# A minibinder for a Bacillota penicillin-binding protein

The target is a penicillin-binding protein from Bacillota, or possibly one domain of it.

Target sequence: MRFYDSEIKVLEVLWEHGELTAGQIAEILGKEDGWKRTTAYTVVQKCVDKGYIERKKPKFTCKALITKEEAQMSSVSEQIEKSYPSKIAFFKAYLNKDNLTNDEIKGLFQVIDDLKK

Starting binder sequence: SPSLRERRRRLRRQRREILEEMREALRELREVKRRRAAGEISAAEEAEEVAPIYDDLILLALSSPNRQHALRWLRDELGPKNSKIPIINELIAQ

Here is the predicted structure of the unmutated complex.
């Protein structure tokens, strides 16, 4: 969980609506989630500081710099790193006959073969 | 790692750059208000034009290495009757 829930809520607004000013983000989150405007400004600025959002000229709109897919993969990667000493240790623990169907095992061979190219 | 002296110089430069950007945004704000006073734009047009400038001023202040100083500076520049004083005071209290 490298992303706090509040940061994800701001990103979700931008992923859905496109580029918005901080005031527009605050309006949406106020109506949908009951956020105070100060909360929205603070979280937007945290997202800018972390590089999740770019503040653009003209009109100083906010644009999400990360995609939903990137955020999801980053969160999964962070969880693995916290729980296992290496990616290989995670794969050894998770990828076994008790956890996978034969079709899933075949699919994993294809993924590995594609990585070899 | 940079020395403490180098880090302090970097932070001072960053604060100055943010304040200069805020001064530019304040000049834009004052120009919109001048146009409204001159009758060149409607009240609705003024409201639309100033909203993103206020957003930018608040975000710039929050981006400062010393955000308390930047927020208080902005409050002083806007004056006590400005519509944004309540939200700025709330941010200062955090």
């Amino acid at each position: 969980m490298r992303f706090y829930d509040s940061e994800i809520k701001v990103l979700e607004v931008l992923w859905e609506h496109g580029e918005l000013t901080a005031g527009q983000i605050a309006e949406i989150l106020g109506k949908e989630d009951g956020w105070k405007r100060t909360t929205a400004y603070t979280v937007v600025q945290k997202c800018v500081d972390k590089g999740y959002i770019e503040r653009k000229k003209p009109k100083f709109t906010c644009k999400a710099l990360i995609t939903k897919e990137e955020a999801q993969m980053s969160s999964v990667s962070e969880q693995i790193e916290k729980s296992y000493p290496s990616k290989i240790a995670f794969f050894k623990a998770y990828l076994n006959k008790d956890n996978l169907t034969n079709d899933e095992i075949k699919g994993l061979f294809q993924v590995i073969d594609d990585l070899k190219k | 790692s940079p020395s403490l002296r180098e880090r302090r110089r970097r932070l001072r430069r960053q604060r100055r750059e943010i304040l200069e950007e805020m001064r530019e945004a304040l000049r834009e704000l004052r120009e919109v208000k001048r146009r409204r006073a001159a009758g060149e734009i409607s009240a609705a047009e003024e409201a639309e034009e100033v909203a993103p400038i206020y957003d930018d001023l608040i975000l710039l202040a929050l981006s400062s290495p010393n955000r308390q100083h930047a927020l208080r500076w902005l409050r002083d520049e806007l004056g006590p009757k400005n519509s944004k004083i309540p939200i700025i005071n709330e941010l200062i209290a955090q």

Every structure here is computed, and every statement about binding is a prediction drawn from a modelled interface rather than a measurement.

## Side chains on helices 2 and 4

D to E at position 55 gives a better predicted binder than the starting design. In the binder's second helix, D55 rests against the target's A22 and Y41 and hydrogen-bonds to Y41 and the backbone of G23. E55 keeps only the backbone bond. Elsewhere, the binder's E90 gains a hydrogen bond to the target's T38, and its L59 leaves the target's A22. The longer acid may let the binder settle more comfortably, though the contacts alone do not explain the gain. This variant becomes the template, the best design so far and the basis for further edits.

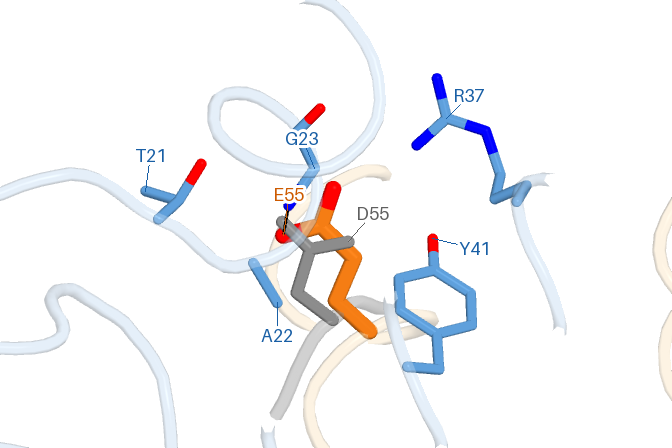
D to E at position 55 beside the target's A22, G23, R37 and Y41, with the old side chain gray, the new one orange and target residues blue. Only one of the repeated predictions is pictured each time, with dashes for its possible hydrogen bonds; the text goes by what most predictions agree on, which may be fewer bonds.

Predicted affinity for the variant with S to Y at position 63 goes down sharply. The binder's S63, further along helix 2, only grazes the target's Q45. With tyrosine there, the complex has no reliable modelled arrangement, so the new contacts cannot be read. A large ring may simply not fit where serine does.

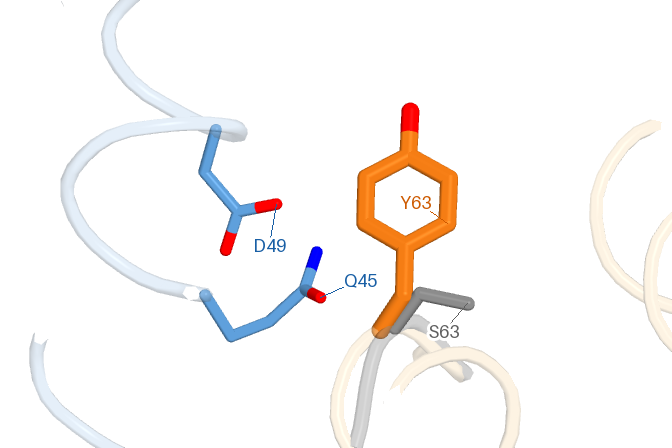
S to Y at position 63, with the target's Q45 and D49.

With E to A at position 90, predicted affinity comes out behind the template's. On binder helix 4, E90 forms a salt bridge with the target's K36, and both leans on and hydrogen-bonds to its T38. Alanine has neither the charge nor the reach for this and just brushes T38, which probably accounts for the loss.

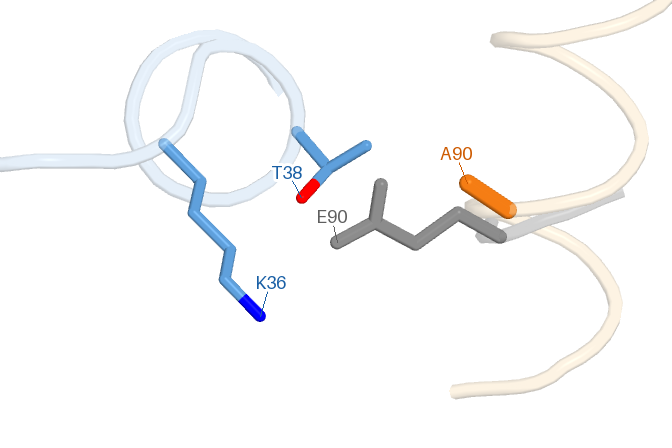
E to A at position 90, with the target's K36 and T38.

## Near the target's R55 and Q45

The model suggests that L to K at position 60 leaves affinity far lower than before. Neither side chain at this helix 2 position holds a lasting contact with the target, yet the binder shifts its placement. No lost contact explains the result, although a positive charge near the target's R55 could be unwelcome.

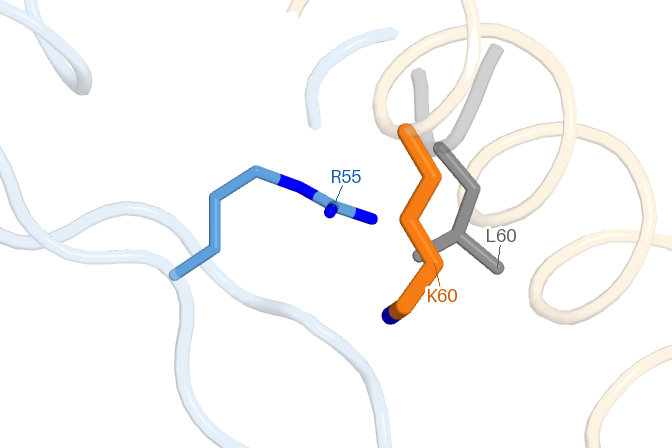
L to K at position 60, with the target's R55.

For D to N at position 56, the predicted verdict is a gain. The binder's D56 makes a salt bridge with the target's R55, whereas N56 gives up that pairing and lies against the target's F60. Next to it, the binder's E55 now touches the target's A22 and hydrogen-bonds to Y41. A neutral amide may sit more easily than an acid beside an aromatic ring, and may help its neighbor seat. N56 joins E55 in the template.

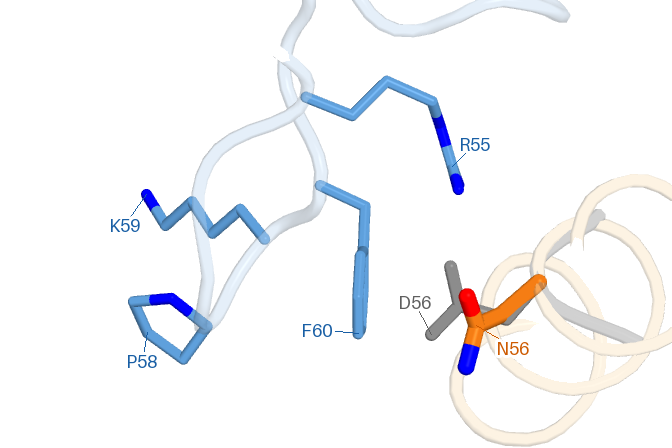
D to N at position 56, with the target's R55, P58, K59 and F60.

Grafting S to N at position 63 onto the template greatly loosens its predicted grip. Serine's faint contact with the target's Q45 gives way to a complex that cannot be placed with confidence. Asparagine is polar and much smaller than tyrosine, so the two results together suggest that even modest extra bulk is hard to accommodate here.

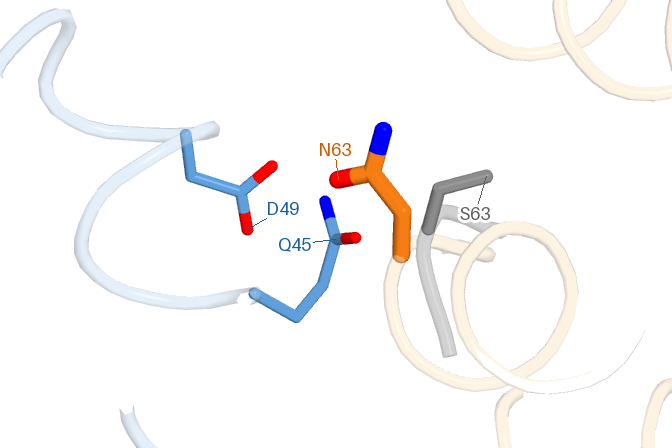
S to N at position 63, with the target's Q45 and D49.

## Positions 51 to 56 of helix 2

A to E at position 51, together with Y to E at position 54, gives a better predicted binder. Neither position keeps up a contact with the target, before or after. The differences appear elsewhere: the binder's E55 gains a salt bridge with the target's R37, while its Q94 loses a hydrogen bond to the target's T42. Added negative charge may suit a surface carrying several lysines and arginines, but neither edit can be credited alone. Both enter the template.

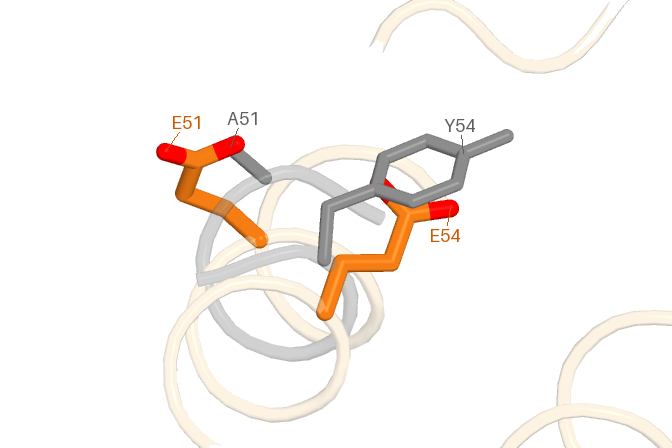
A to E at position 51 and Y to E at position 54, with no target residue close enough to be drawn.

Predicted affinity for the variant with E to Q at position 55 falls steeply. In this template, E55 hydrogen-bonds to the backbone of the target's A22 and G23, touches A22 and Y41, bonds to Y41 and pairs with R37. Glutamine retains the A22 and G23 contacts but loses Y41 and R37, and the salt bridge from the binder's E90 to the target's K36 also goes. Since the two side chains are nearly the same shape, the negative charge appears to matter.

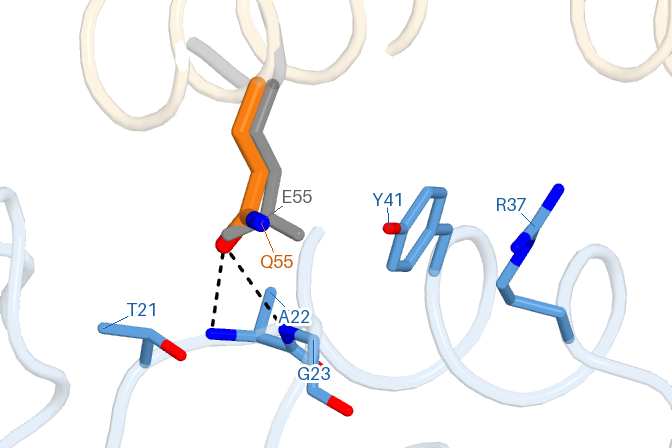
E to Q at position 55, with the target's A22, G23, R37 and Y41.

Set against the template, N to M at position 56 comes out far behind in predicted affinity. The binder's N56 by now hydrogen-bonds to the target's R55 as well as resting on F60. Methionine touches both but offers no such bond, and contact with the target's A22 passes from the binder's E55 to its L59. The site seems to prefer a compact polar group to a longer, oily one.

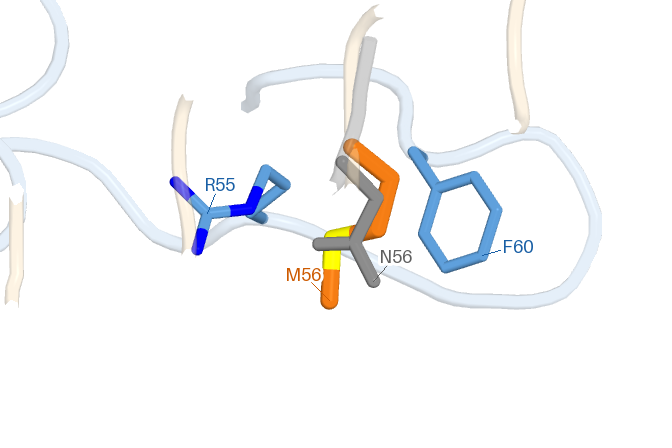
N to M at position 56, with the target's R55 and F60.

## The surface around the target's Y41

The model suggests that I to F at position 87 leaves affinity about where it was. From binder helix 4, both side chains lie against the target's R37, T38 and Y41. With phenylalanine, the binder's I58 leaves the target's Y41, and the binder's E55 and E90 lose their salt bridges. The larger ring may make up for these losses, or the bridges may not be decisive by themselves. The template keeps I87.

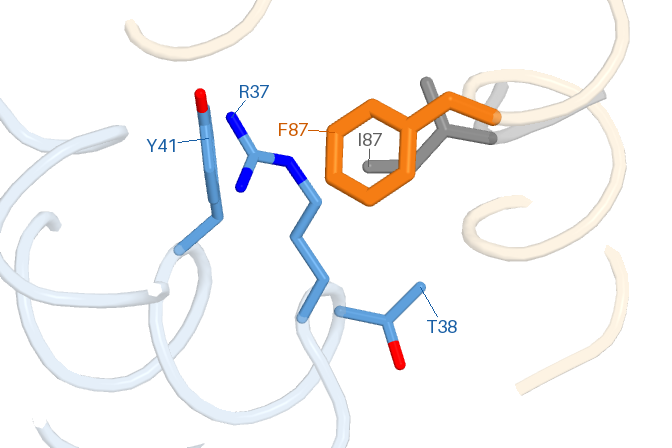
I to F at position 87, with the target's R37, T38 and Y41.

For L to S at position 59, the predicted verdict is a large loss. The binder's L59, on helix 2, spans the target's Y41, Q45 and R55. Serine reaches only R55, to which it hydrogen-bonds, while the binder's N56 loses its own bond to that arginine. The binder's E55 also parts from the target's A22 and R37. A small hydroxyl group probably cannot replace the nonpolar bulk that seats this stretch of helix.

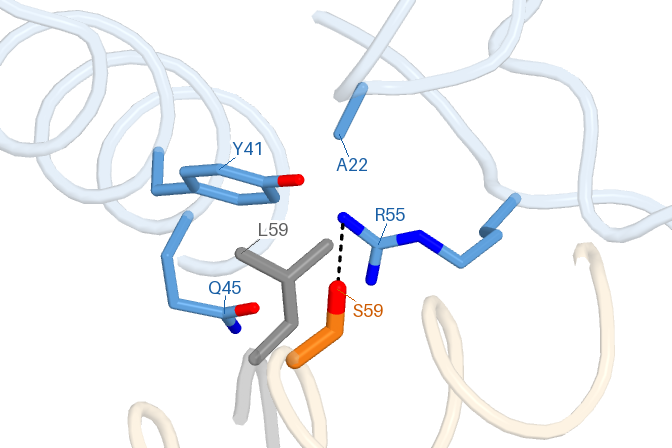
L to S at position 59, with the target's A22, Y41, Q45 and R55.

Grafting E to D at position 55 and E to L at position 90 onto the template markedly weakens its predicted hold. The shorter D55 still engages the target's Y41 and G23 backbone but misses A22 and R37. L90 touches the target's T38 without glutamate's hydrogen bond or its bridge to K36. The binder's L59 picks up the target's A22 and V44, but the binder's K84 comes close to the like charge of the target's R37. The loss cannot be divided between the edits, though earlier variants favor glutamate at both positions.

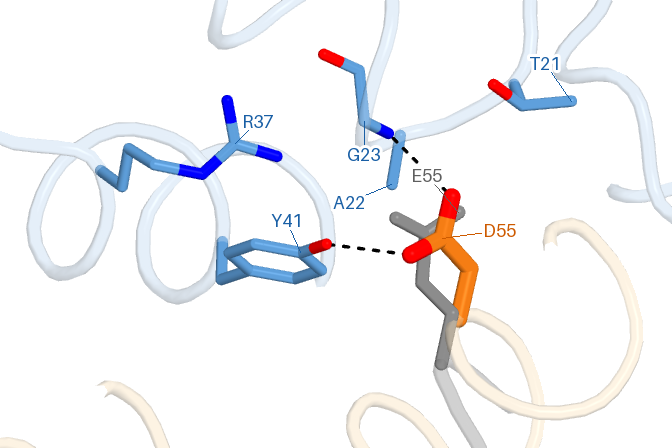
E to D at position 55, with the target's A22, G23, R37 and Y41.

## Helix 1 and the length of helix 2

E to R at position 20 brings essentially no change in predicted binding. This residue belongs to binder helix 1 and has no persistent target contact in either form, which is probably why even a reversal of charge is tolerated. The template keeps E20.

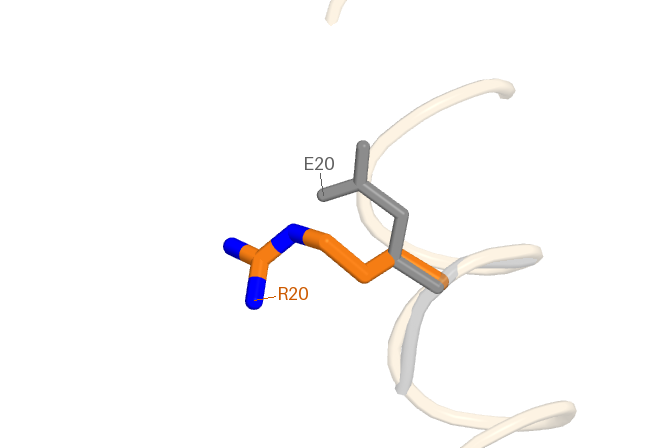
E to R at position 20, with no target residue close enough to be drawn.

Predicted affinity for the variant with L to I at position 59 stays about the same. Isoleucine keeps leucine's contacts with the target's Q45 and R55 but not Y41. The binder's S63 and R67 gain hydrogen bonds to the target's D49 and Q45, respectively, while the binder's E55, S63 and I87 each give up a packing contact. Unlike serine, isoleucine preserves the nonpolar volume, which appears to matter more than its exact branching. L59 stays.

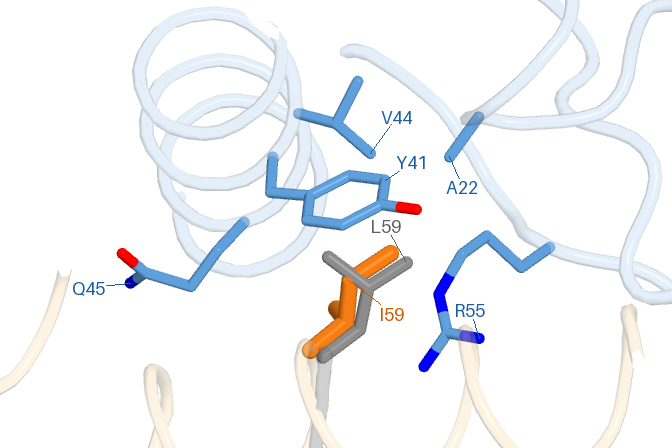
L to I at position 59, with the target's A22, Y41, V44, Q45 and R55.

With E to F at position 55 and N to Q at position 56, predicted affinity comes out far behind the template's. The original pair bonds to the target's A22 and G23 backbone and to its R37, Y41 and R55, whereas the variant has no dependable modelled placement. A phenyl ring cannot reproduce the acid's polar bonds, and glutamine moves the amide further out, but either edit or both could be responsible.

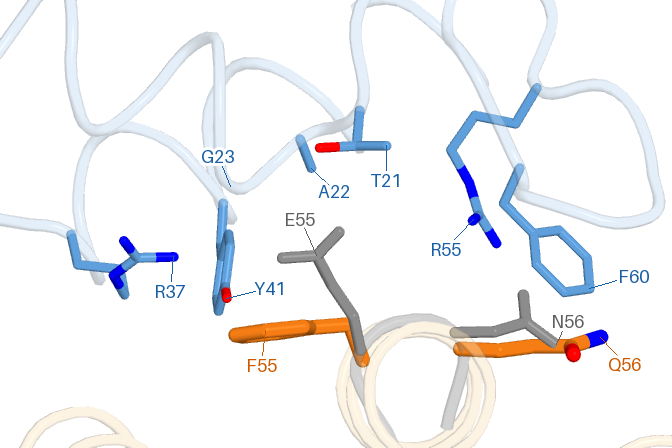
E to F at position 55 and N to Q at position 56, laid onto the earlier design's pose, with the target's A22, G23, R37, Y41, R55 and F60.

The model suggests that E to D at position 48 leaves affinity roughly unchanged. Both acids, on binder helix 2, only skim the target's K59. With the charge preserved and the contact so light, side-chain length seems to matter little. The edit is not carried forward.

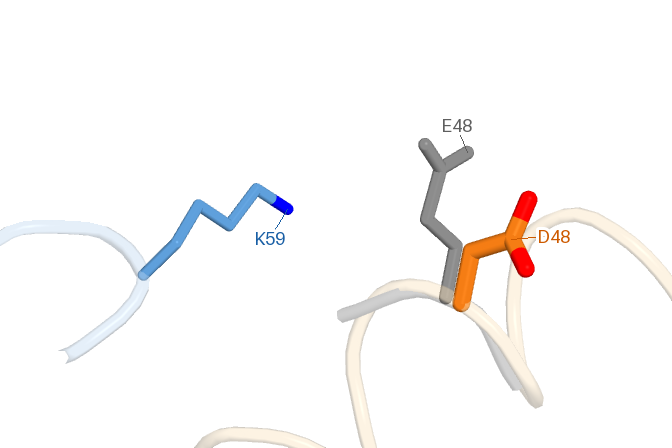
E to D at position 48, with the target's K59.

For L to Q at position 59 with S to V at position 63, the predicted verdict is a heavy loss. In the template, L59 covers the target's Y41, Q45 and R55, and S63 rests on Q45. The variant yields no trustworthy arrangement to compare. It makes a nonpolar contact polar and enlarges a small residue, both in line with earlier losses, but their effects cannot be separated.

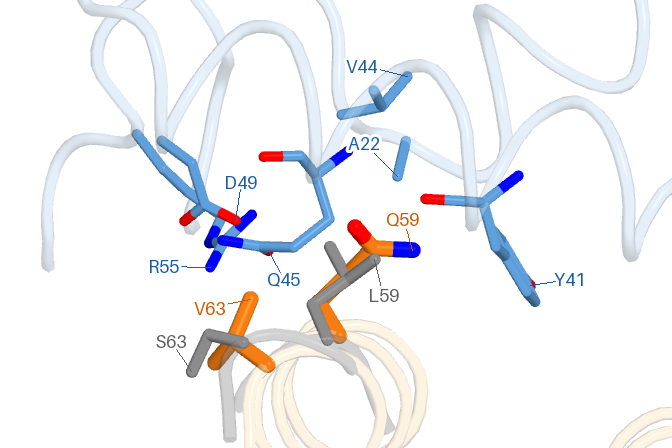
L to Q at position 59 and S to V at position 63, with the target's Y41, Q45, D49 and R55.

## Helices 4 and 1

Grafting L to Q at position 91 onto the template leaves its predicted grip much the same. The binder's L91, on helix 4, leans on the target's T38. Glutamine keeps that contact and adds hydrogen bonds to the T38 backbone and to T42, while the binder's I87 loses touch with the target's Y41. The new bonds may merely offset the lost packing and the cost of taking an amide out of water. L91 stays.

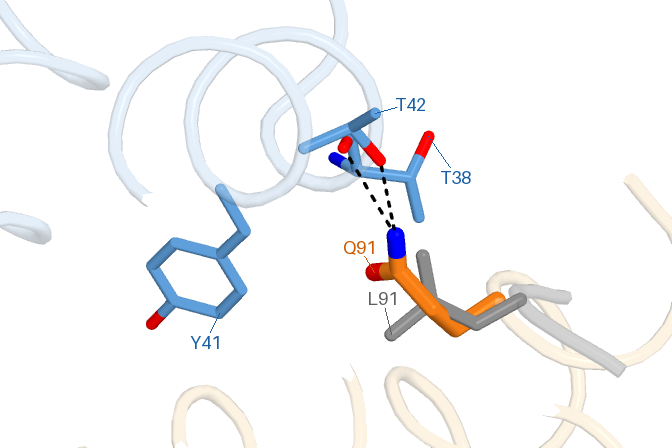
L to Q at position 91, with the target's T38, Y41 and T42.

I to T at position 18 makes no appreciable change in predicted binding. Neither residue at this helix 1 site is in sustained contact with the target, so the smaller, more polar side chain seems to go unnoticed at the interface. The template keeps I18.

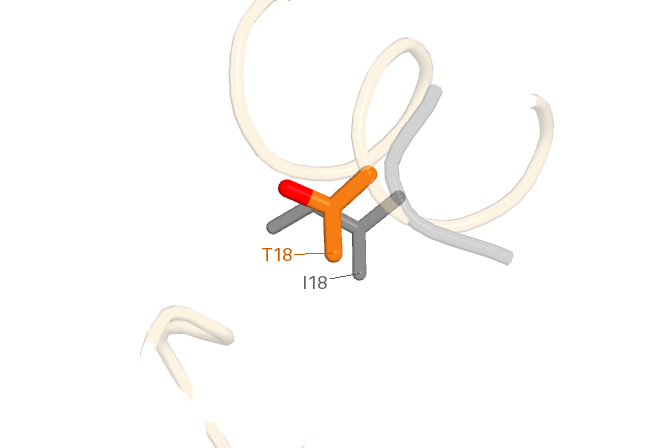
I to T at position 18, with no target residue close enough to be drawn.

## The assembled interface

The best design overall carries A to E at position 51, Y to E at position 54, D to E at position 55 and D to N at position 56. It is predicted to bind far better than the starting design, and its interface is modelled with confidence.

Final binder sequence: SPSLRERRRRLRRQRREILEEMREALRELREVKRRRAAGEISAAEEAEEVEPIEENLILLALSSPNRQHALRWLRDELGPKNSKIPIINELIAQ

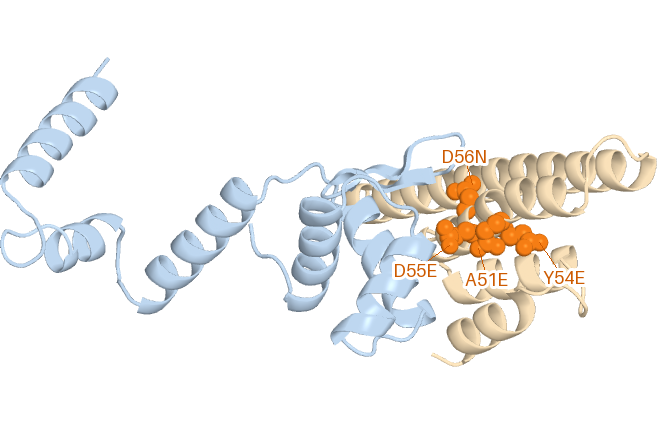
The whole final complex, with the target pale blue, the binder pale orange and the side chains that differ from the start as orange spheres.

## What this target wants from a binder

The predictions favor an interface carried by binder helices 2 and 4. On helix 2, position 55 calls for glutamate, charged and long enough to join the target's A22 and G23 backbone, R37 and Y41. Position 56 suits asparagine, a short neutral amide beside the target's R55 and F60. Position 59 needs nonpolar bulk, from leucine or isoleucine, and position 63 does best as a small serine beside the target's Q45. The binder's I58 and L62 add cover over the target's Y41, though neither is varied here. Glutamates at 51 and 54 are favored as a pair despite making no steady contact.

On helix 4, the predictions favor glutamate at 90, facing the target's K36 and T38. Position 87 accepts isoleucine or phenylalanine, and position 91 accepts leucine or glutamine.

The changes to avoid, by the same predictions, are removing the charge at 55, trimming 90 to alanine, and placing methionine at 56, serine at 59, lysine at 60 or a larger residue at 63. An added hydrogen bond or salt bridge does not by itself promise higher predicted affinity, since its worth appears to depend on how the neighboring side chains settle.